The target is an SCP2 domain-containing protein from Bacillariaceae.

Target sequence: MGPSAEDIVTAMHRAIKETPSLRSRFNAVVEFCLFDGSDVTKGKIDISKNKKGTSGKADLIASCDLSLFHKLLNKKITPQQAFMQGKLKIKGNMGLAMKLTLVLNATRKALQNENKVQRSKL

Starting nanobody binder, numbered sequentially along the chain: EVQLVESGGGLVQPGRSLTLSCAASGSISDDDISGWYRQAPGKQRELVAAIWNEITHYADSVKGRFTISRDNAKNSIYLQMNSLRPEDTALYYCARHDYDYVTKQYWGQGTQVTVSS

A model of the two together, with the target as the first chain:
Amino acid sequence: MGPSAEDIVTAMHRAIKETPSLRSRFNAVVEFCLFDGSDVTKGKIDISKNKKGTSGKADLIASCDLSLFHKLLNKKITPQQAFMQGKLKIKGNMGLAMKLTLVLNATRKALQNENKVQRSKL
Amino acid sequence: EVQLVESGGGLVQPGRSLTLSCAASGSISDDDISGWYRQAPGKQRELVAAIWNEITHYADSVKGRFTISRDNAKNSIYLQMNSLRPEDTALYYCARHDYDYVTKQYWGQGTQVTVSS
């Protein structure tokens, strides 16, 4: 059982603070939907250099099953492979799609740091 | 406030097709997630199909047979159901998910689809 869709959205927001270069390397607003059976979670994350906020259109929108997102986080499938197999659906700036690994790596680190912080509070 | 009204249900033989429609009382935004859910007797309500910014999502049981679409000019979403099977028998609900403030779900009253020989 991997992290919930809500945990992932929260971790993406923390990843911006915990990986300082993420904004300059990705420099975009991304929006995504995660499907966990009948449960749907949408997240919109401002990873732009200029901190544009989330009120405007996203530069990249993406959608997949939560189980696929766990495979992306665990490096069991690449974003490119998932896209070519039709398991990860993407619209918007496709050059940014090639950079999704940056976001995934930062999110993974944020989730790992969350586990360490939770243990230290025990 | 959004009201959703489903139509197009009915009794059909296996292998036939139906088109469900859902009219909304208000503008449908591409940023909203619109979808179709179904609930068979004795089962939990399940997501059948969803559409968001023209990205579609389908339950495994209906992939290849069902197609969701949206017409923003008519404030409507549709579900084209082909190759219907008895296990598709259910009350079908149109839904919209709004995540701007508090997560809100808007539901229609449902339209019955019965697939029987």

Every structure and outcome here is computed, and none rests on a measurement.

The first round puts isoleucine in place of the binder's Trp52, a CDR2 residue that rests against the target's Glu31, Phe32, Cys33, Lys42 and Ile61. Introducing this edit sharply lowers predicted affinity, and the starting design remains the incumbent. The variant cannot be placed reliably on the target. A small branched side chain probably cannot span neighbouring strands as the broad indole ring does.

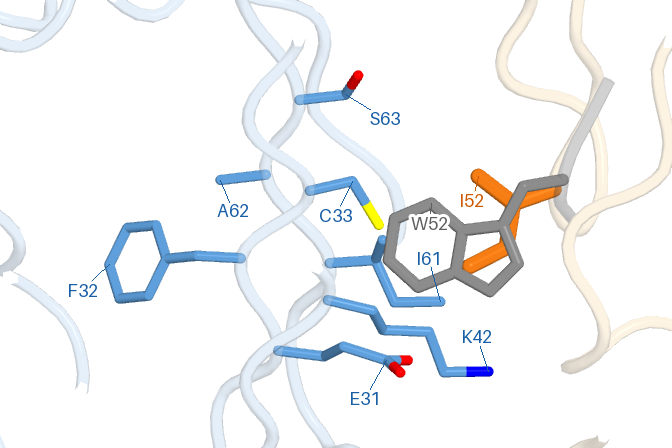
Isoleucine (orange) in place of Trp52 (gray), with target residues including Glu31, Cys33, Lys42 and Ile61 in blue. Each close-up shows one of several predicted models, with close polar atoms joined by dashes; the discussion ignores those that don't recur across predictions.

Next comes histidine in place of Asn53, which lies in CDR2 against the target's Ile61. The computed result is tighter binding, and His53 joins the incumbent. The histidine meets the same Ile61, so the gain involves no new partner. Its ring may simply cover that nonpolar side chain better than a small amide can.

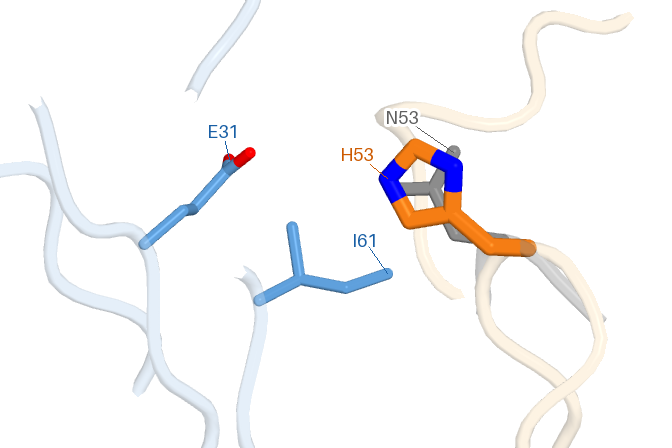
Histidine in place of Asn53, beside target Glu31 and Ile61.

Round three combines arginine in place of Glu54 in CDR2 with aspartate in place of Tyr99 in CDR3. Glu54 forms a salt bridge with target Lys91, and Tyr99 leans on target Lys42 and Gly43. Put simply, the modelled binder sticks less tightly, and both edits are dropped. Arg54 finds no lasting partner, while Asp99 pairs with Lys42 but sits near the target's negatively charged Glu31. The lost Lys91 bridge, the lost ring or the repulsion could each be responsible.

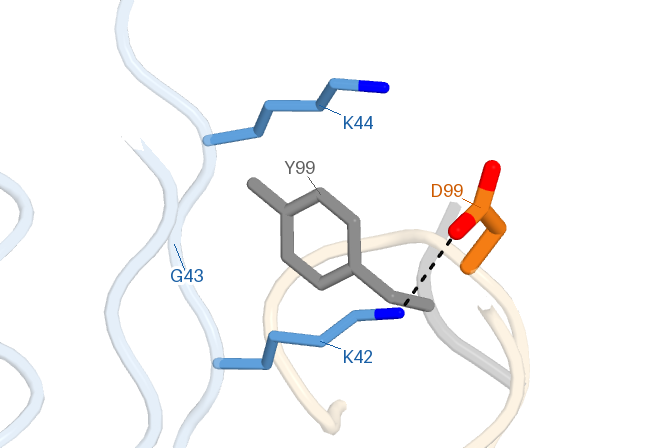
Aspartate in place of Tyr99, with target Lys42, Gly43 and Lys44.

Round four tries phenylalanine in place of Tyr99 and proline in place of Thr103, both in CDR3. The tyrosine touches target Lys42 and Gly43, whereas the threonine has no persistent contact. This binder is predicted to be tighter than the incumbent and replaces it. Phe99 lies against target Val40 and Lys42, and Pro103 stays out of the interface. A ring without a hydroxyl may suit nonpolar Val40, and proline may stiffen the loop, but their effects cannot be separated.

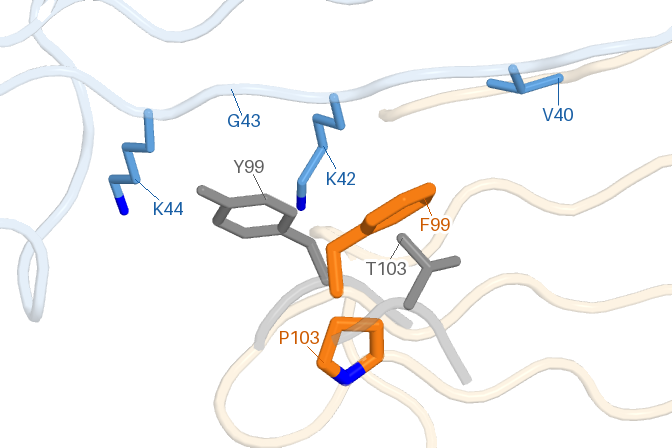
Phenylalanine in place of Tyr99 and proline in place of Thr103, with target Val40, Lys42, Gly43 and Lys44.

In CDR1, round five puts valine in place of Ile33 and leucine in place of Ser34. Ile33 reaches the target's Cys33, Val40 and Lys42, while Ser34 has no regular partner there. The pair probably improves binding, according to the prediction, and both edits carry forward. Val33 retains only Cys33, and Leu34 does not settle against the target, so the contacts do not explain the gain.

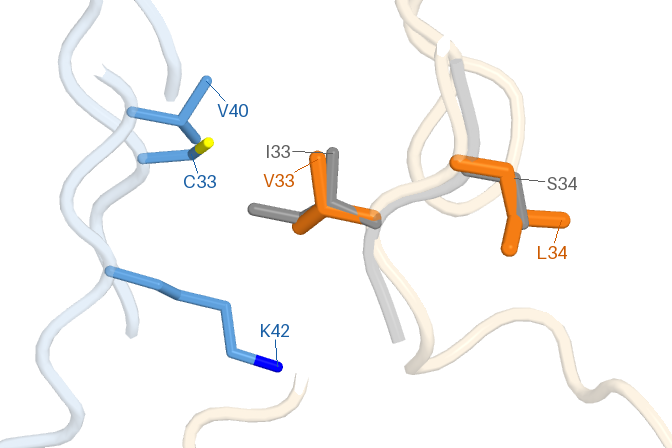
Valine in place of Ile33 and leucine in place of Ser34, with target Cys33, Val40 and Lys42.

Round six has isoleucine in place of Val33, which touches target Cys33, and tryptophan in place of Phe99, which covers target Val40, Thr41 and Lys42. Introducing these edits lowers computed affinity, so the incumbent stands. Ile33 regains Val40 and Lys42. Trp99 donates a hydrogen bond to the Lys42 backbone but leaves Val40. Two enlarged side chains may be competing for the same patch, a reminder that added contacts need not mean a better fit.

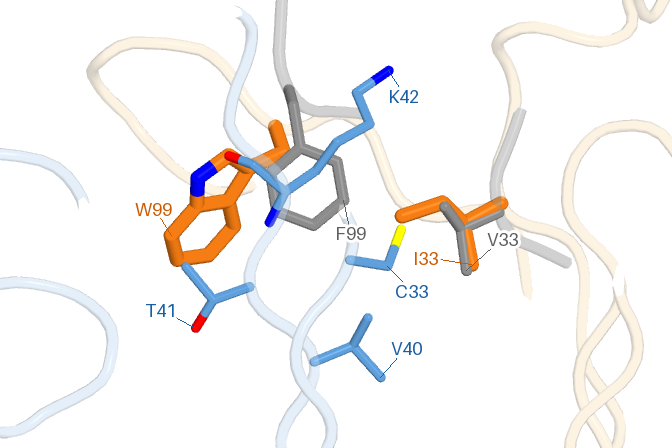
Tryptophan in place of Phe99 and isoleucine in place of Val33, with target Cys33, Val40, Thr41 and Lys42.

Round seven brings aspartate in place of Ile55 and glutamine in place of Phe99. Ile55, in CDR2, sits among the target's Ile61, Ser63, Lys89 and Lys91, and Phe99 follows the target strand from Val40 to Lys42. In short, the binder is expected to stick far less tightly, and neither edit is kept. No dependable bound arrangement emerges. Making both nonpolar positions polar plausibly removes much of the benefit of burying surface away from water.

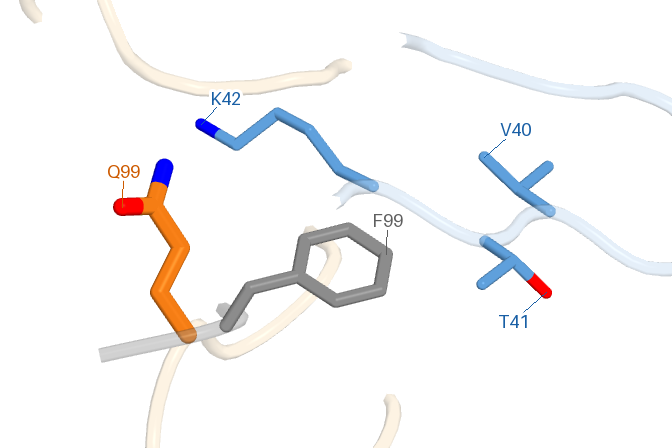
Glutamine in place of Phe99, laid onto the incumbent's pose beside target Val40, Thr41 and Lys42.

Round eight stays within CDR2, with leucine in place of Ile55 and arginine in place of His57. Ile55 occupies the target patch around Ile61 and Lys89, and His57 rests on target Phe35. The variant is predicted to be much looser than the incumbent and is set aside. Its position on the target is uncertain. Leucine branches differently and arginine swaps a compact ring for a long charged chain, so either could disturb the fit.

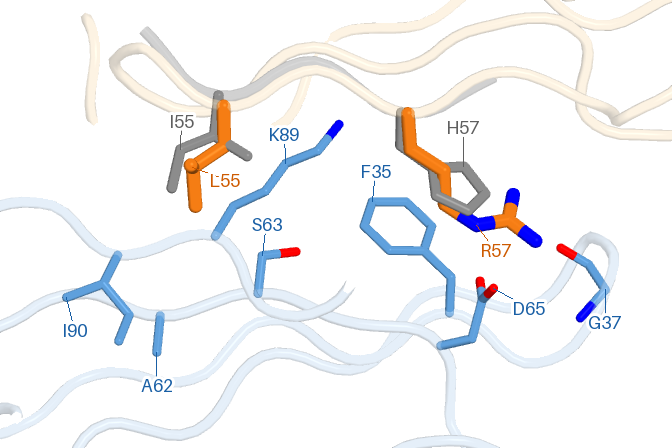
Leucine in place of Ile55 and arginine in place of His57, overlaid on the incumbent's pose near target Phe35, Ser63, Asp65 and Lys89.

Round nine tests tyrosine in place of Trp52 and tryptophan in place of Glu54. Trp52 spans the target's Glu31 to Cys33, Lys42, Ile61 and Ser63, while Glu54 only grazes target Lys91 in this incumbent. As modelled, the edits probably impair binding severely, and both are discarded. Tyr52 hydrogen-bonds to Glu31 but gives up Phe32 and Ser63, and Trp54 leans on Lys91. Reduced coverage at position 52 would agree with the first round, although Trp54 may share the blame.

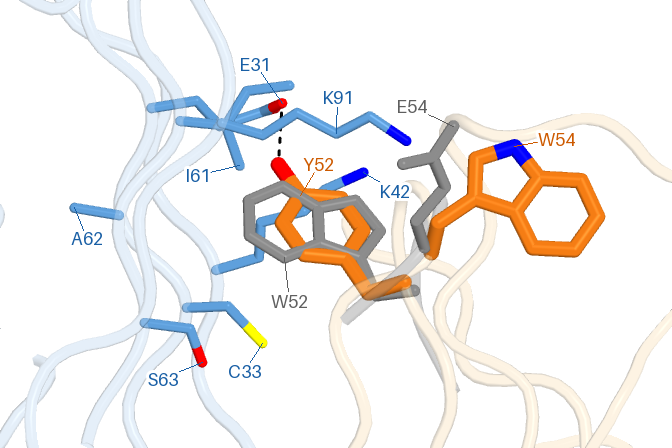
Tyrosine in place of Trp52 and tryptophan in place of Glu54, with target Glu31, Cys33, Ile61 and Lys91.

Round ten makes a single edit, isoleucine in place of His57, the neighbour of target Phe35. Introducing it greatly lowers predicted affinity, so histidine stays. The complex is too uncertain for new contacts to be read. Histidine's flat ring or its polar nitrogens probably supply something beside Phe35 that hydrophobicity alone cannot.

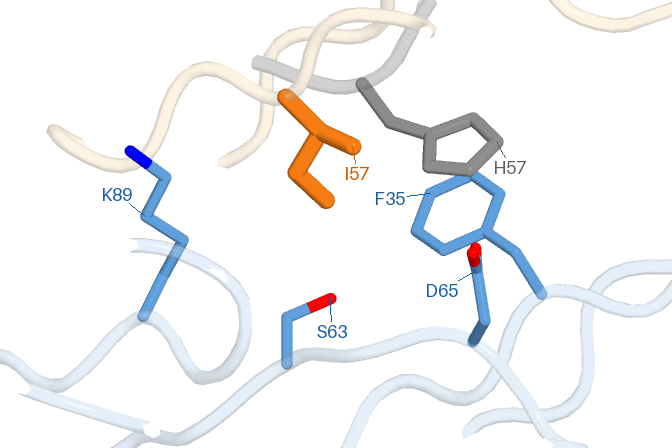
Isoleucine in place of His57, with target Phe35, Ser63, Asp65 and Lys89.

Round eleven puts asparagine in place of His53, leucine in place of Ile55 and phenylalanine in place of His97. On the target, His53 touches Ile61, Ile55 touches Ile61, Ser63, Lys89 and Lys91, and CDR3's His97 touches Val40. Computed binding is much weaker, and the incumbent is unchanged. There is no trustworthy structure to inspect. Undoing the second round's gain likely costs something, and Leu55 again accompanies a large loss, but neither it nor Phe97 is tested alone.

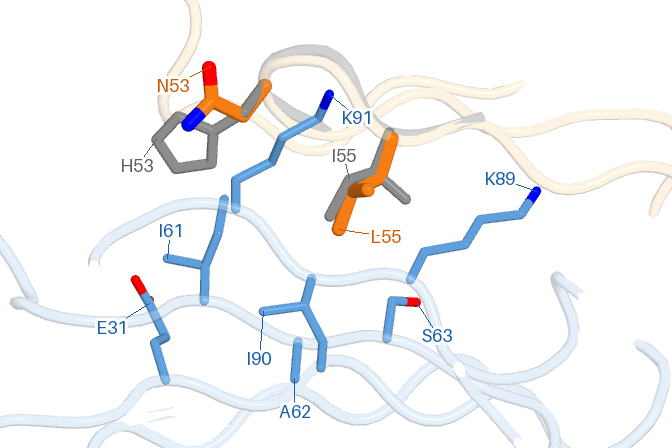
Leucine in place of Ile55 and asparagine in place of His53, laid onto the incumbent's pose near target Ile61, Ser63, Lys89 and Lys91.

Round twelve pairs tyrosine in place of His53 with histidine in place of Ile55. Both outgoing residues meet target Ile61, and Ile55 extends to Ser63, Lys89 and Lys91. Put simply, the binder is predicted to hold less tightly, and the pair is not retained. Tyr53 keeps Ile61. His55 touches target Ile61, Ala62, Lys89 and Ile90 and hydrogen-bonds to Ser63, while binder Glu54 settles against Lys91. That hydrogen bond may not repay the cost of burying a polar ring, though Tyr53 could also contribute.

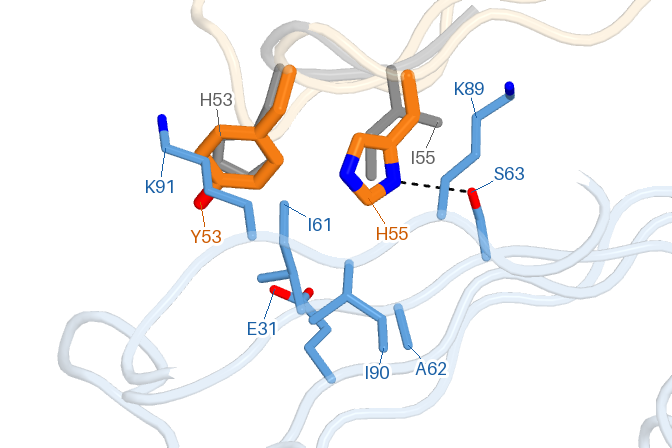
Histidine in place of Ile55 and tyrosine in place of His53, with target Ile61, Ala62, Ser63 and Lys89.

Round thirteen has phenylalanine in place of Ile55, glycine in place of Tyr101 and isoleucine in place of Gln105. Ile55 contacts target Ile61, Ser63, Lys89 and Lys91, and the two CDR3 residues have no stable target partner. The variant is modelled as tighter than the incumbent, and all three edits carry forward. Phe55 keeps the old contacts and adds target Ala62 and Ile90, while Gly101 and Ile105 remain unengaged. A flat nonpolar ring covering both strands is a plausible explanation, but indirect effects from CDR3 cannot be excluded.

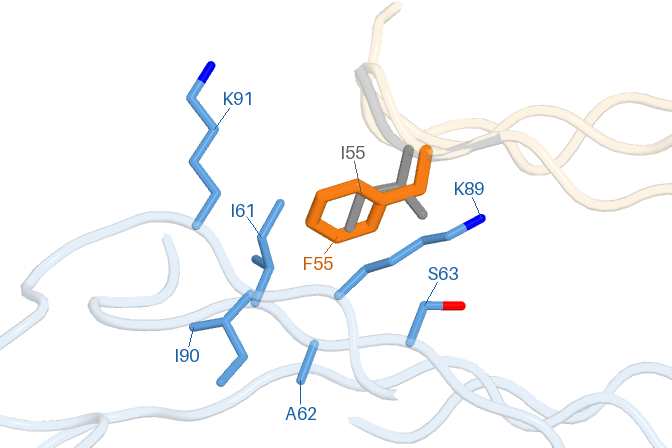
Phenylalanine in place of Ile55, with target Ile61 to Ser63 and Lys89 to Lys91.

Round fourteen tries glutamate in place of Asp31 in CDR1 and histidine in place of Phe99. Asp31 holds target Lys42 through a salt bridge and a backbone hydrogen bond, close to the like-charged target Glu31. Phe99 covers target Val40 to Lys42. The edits probably make little difference to predicted binding, and the incumbent stays.

The binder's new glutamate keeps the backbone bond and bridges to target Lys44 instead, while touching target Glu31. His99 only brushes Lys42. Elsewhere, binder Val33 picks up target Val40 and Lys42, Trp52 trades target Lys42 and Ile61 for Ala62, and Phe55 loses Ala62. These gains and losses may roughly cancel.

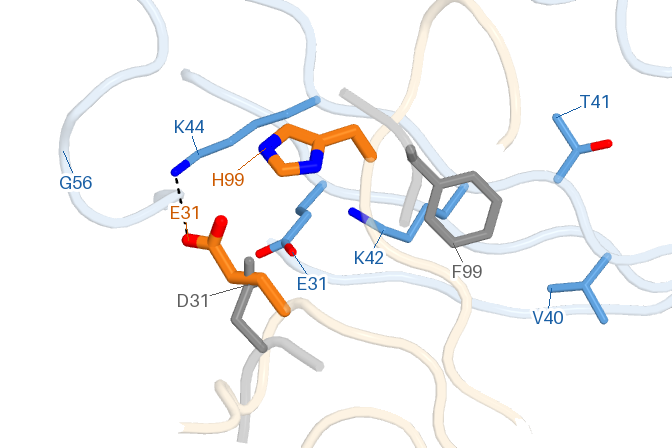
Glutamate in place of Asp31 and histidine in place of Phe99, with target Glu31, Val40, Lys42 and Lys44.

Round fifteen puts tyrosine in place of Trp52 and tryptophan in place of Phe55. The outgoing rings share target Ile61 and Ser63, with Trp52 extending toward Phe32 and Phe55 toward Ile90. Introducing the pair lowers expected affinity steeply, and it is rejected. Tyr52 again hydrogen-bonds to target Glu31 and loses Phe32, and Trp55 misses target Ala62. Binder Val33 gains target Val40, but Asp31 loses its salt bridge, and framework residues Tyr37 and Leu47 let go of target Ser38 and Phe35 respectively. Such scattered changes suggest that resizing the rings shifts the whole binder.

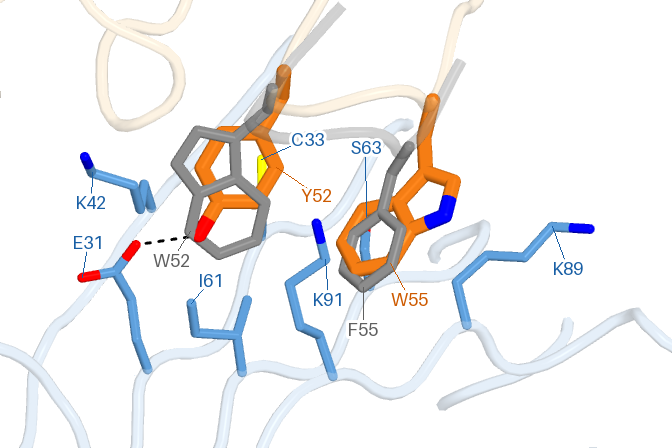
Tyrosine in place of Trp52 and tryptophan in place of Phe55, with target Glu31, Cys33, Ile61, Ser63 and Lys89.

Round sixteen tests aspartate in place of Glu54, which here both lies along target Lys91 and forms a salt bridge with it. Computed binding is essentially unaltered, and Glu54 is retained. The shorter Asp54 preserves the bridge without the close packing, which suggests that this packing adds little.

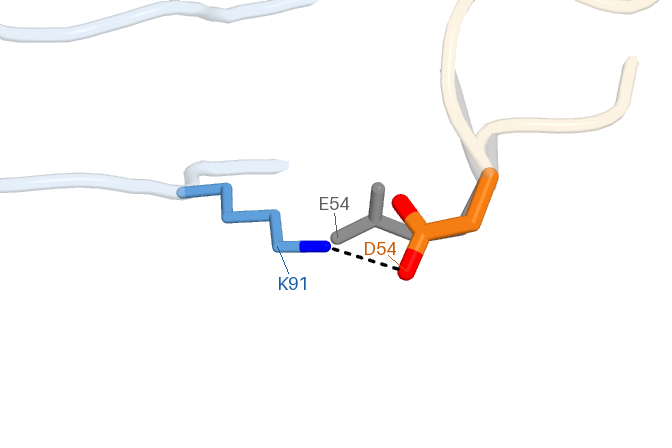
Aspartate in place of Glu54, beside target Lys91.

Round seventeen brings proline in place of Phe55 and aspartate in place of Phe99. Phe55 straddles the target strands carrying Ile61 and Ile90, and Phe99 lies over target Val40 to Lys42. In plain terms, the modelled binder sticks much less tightly, and the incumbent holds. No convincing complex is obtained. Losing both aromatic surfaces is a likely cause, and proline may also distort the CDR2 backbone.

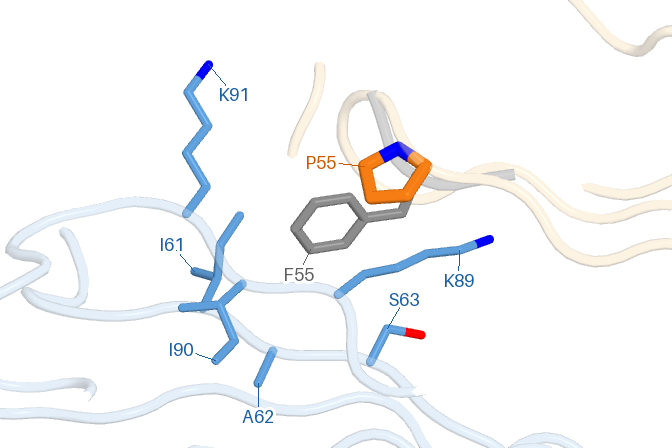
Proline in place of Phe55, overlaid on the incumbent's pose with target Ile61 to Ser63 and Lys89 to Lys91.

Round eighteen combines aspartate in place of Glu54, the partner of target Lys91, with valine in place of His57, the partner of target Phe35. The binder is predicted to be looser than the incumbent, so neither edit is adopted. Asp54 still touches and bridges to Lys91, and Val57 still reaches Phe35. Because Asp54 alone is about neutral, valine is the likely cause. As with isoleucine, a branched aliphatic side chain seems a poor substitute for this histidine.

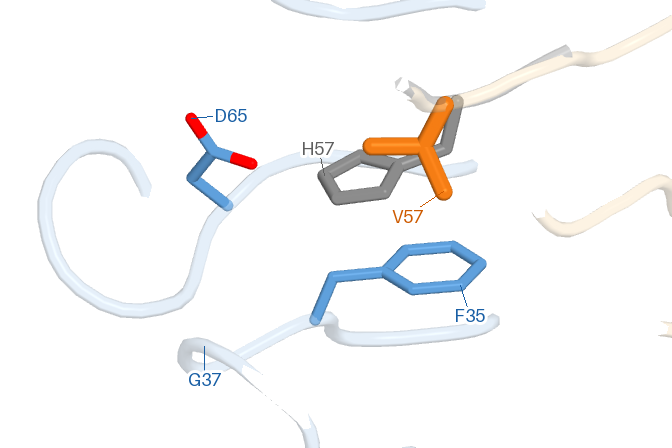
Valine in place of His57, with target Phe35, Gly37 and Asp65.

Round nineteen puts tryptophan in place of Phe55 and tyrosine in place of Phe99. On the target, Phe55 covers Ile61 to Ser63 and Lys89 to Lys91, and Phe99 covers Val40 to Lys42. By prediction, the edits probably impair binding greatly, and both are left behind. Trp55 again lacks Ala62. Tyr99 leaves Val40 and Thr41 for target Val9, Gly43 and Lys44, keeping Lys42 and hydrogen-bonding to target His13. Binder Asp31 loses its salt bridge, and Tyr37 switches from target Ser38 to Asp39. The larger ring, the added hydroxyl or both may push the binder into a less favorable seat.

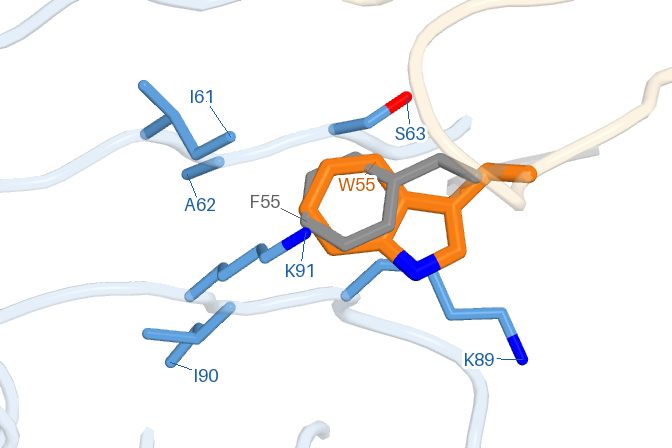
Tryptophan in place of Phe55, with target Ile61 to Ser63 and Lys89 to Lys91.

The best design overall is the incumbent from round thirteen, predicted to bind far more tightly than the start. It carries the new residues Val33, Leu34, His53, Phe55, Phe99, Gly101, Pro103 and Ile105.

Final sequence: EVQLVESGGGLVQPGRSLTLSCAASGSISDDDVLGWYRQAPGKQRELVAAIWHEFTHYADSVKGRFTISRDNAKNSIYLQMNSLRPEDTALYYCARHDFDGVPKIYWGQGTQVTVSS

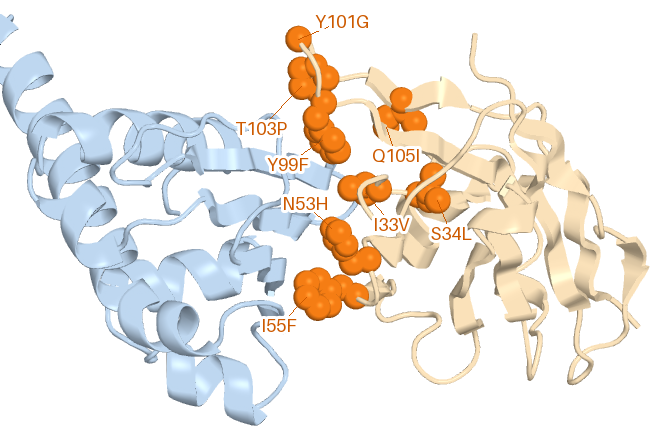
The whole final complex, with the target in pale blue, the binder in pale orange and side chains that differ from the start as orange spheres.

The predictions favor a binder that lays well-sized rings across the target's strands, chiefly from CDR2. They prefer tryptophan at binder position 52, reaching from target Phe32 to Ile61, and phenylalanine at 55, between target Ile61 and Ile90. Histidine is favored at 53 against target Ile61 and at 57 against target Phe35. In CDR3, the preferred designs carry phenylalanine at 99, over target Val40 and Lys42. The choices at 55 and 99 rest on combined edits and are less firmly isolated.

Around these rings, the favored design keeps acidic side chains at 31 and 54 for target Lys42 and Lys91, with either glutamate or aspartate serving at 54. Hydrogen bonds involving the backbone link binder Thr56 to target Lys89, and binder Tyr37 and Leu47 to target Ser38. Binder Leu47 and Ala50 help cover target Phe35, and His97 meets target Val40.

The predictions disfavor shrinking Trp52 or putting a branched aliphatic residue at 57. Variants with leucine, proline, tryptophan or a polar residue at 55 all fare worse, as do those with aspartate or glutamine at 99, though always alongside other edits. On this surface, a new hydrogen bond or salt bridge is not expected to make up for a ring that fits less well.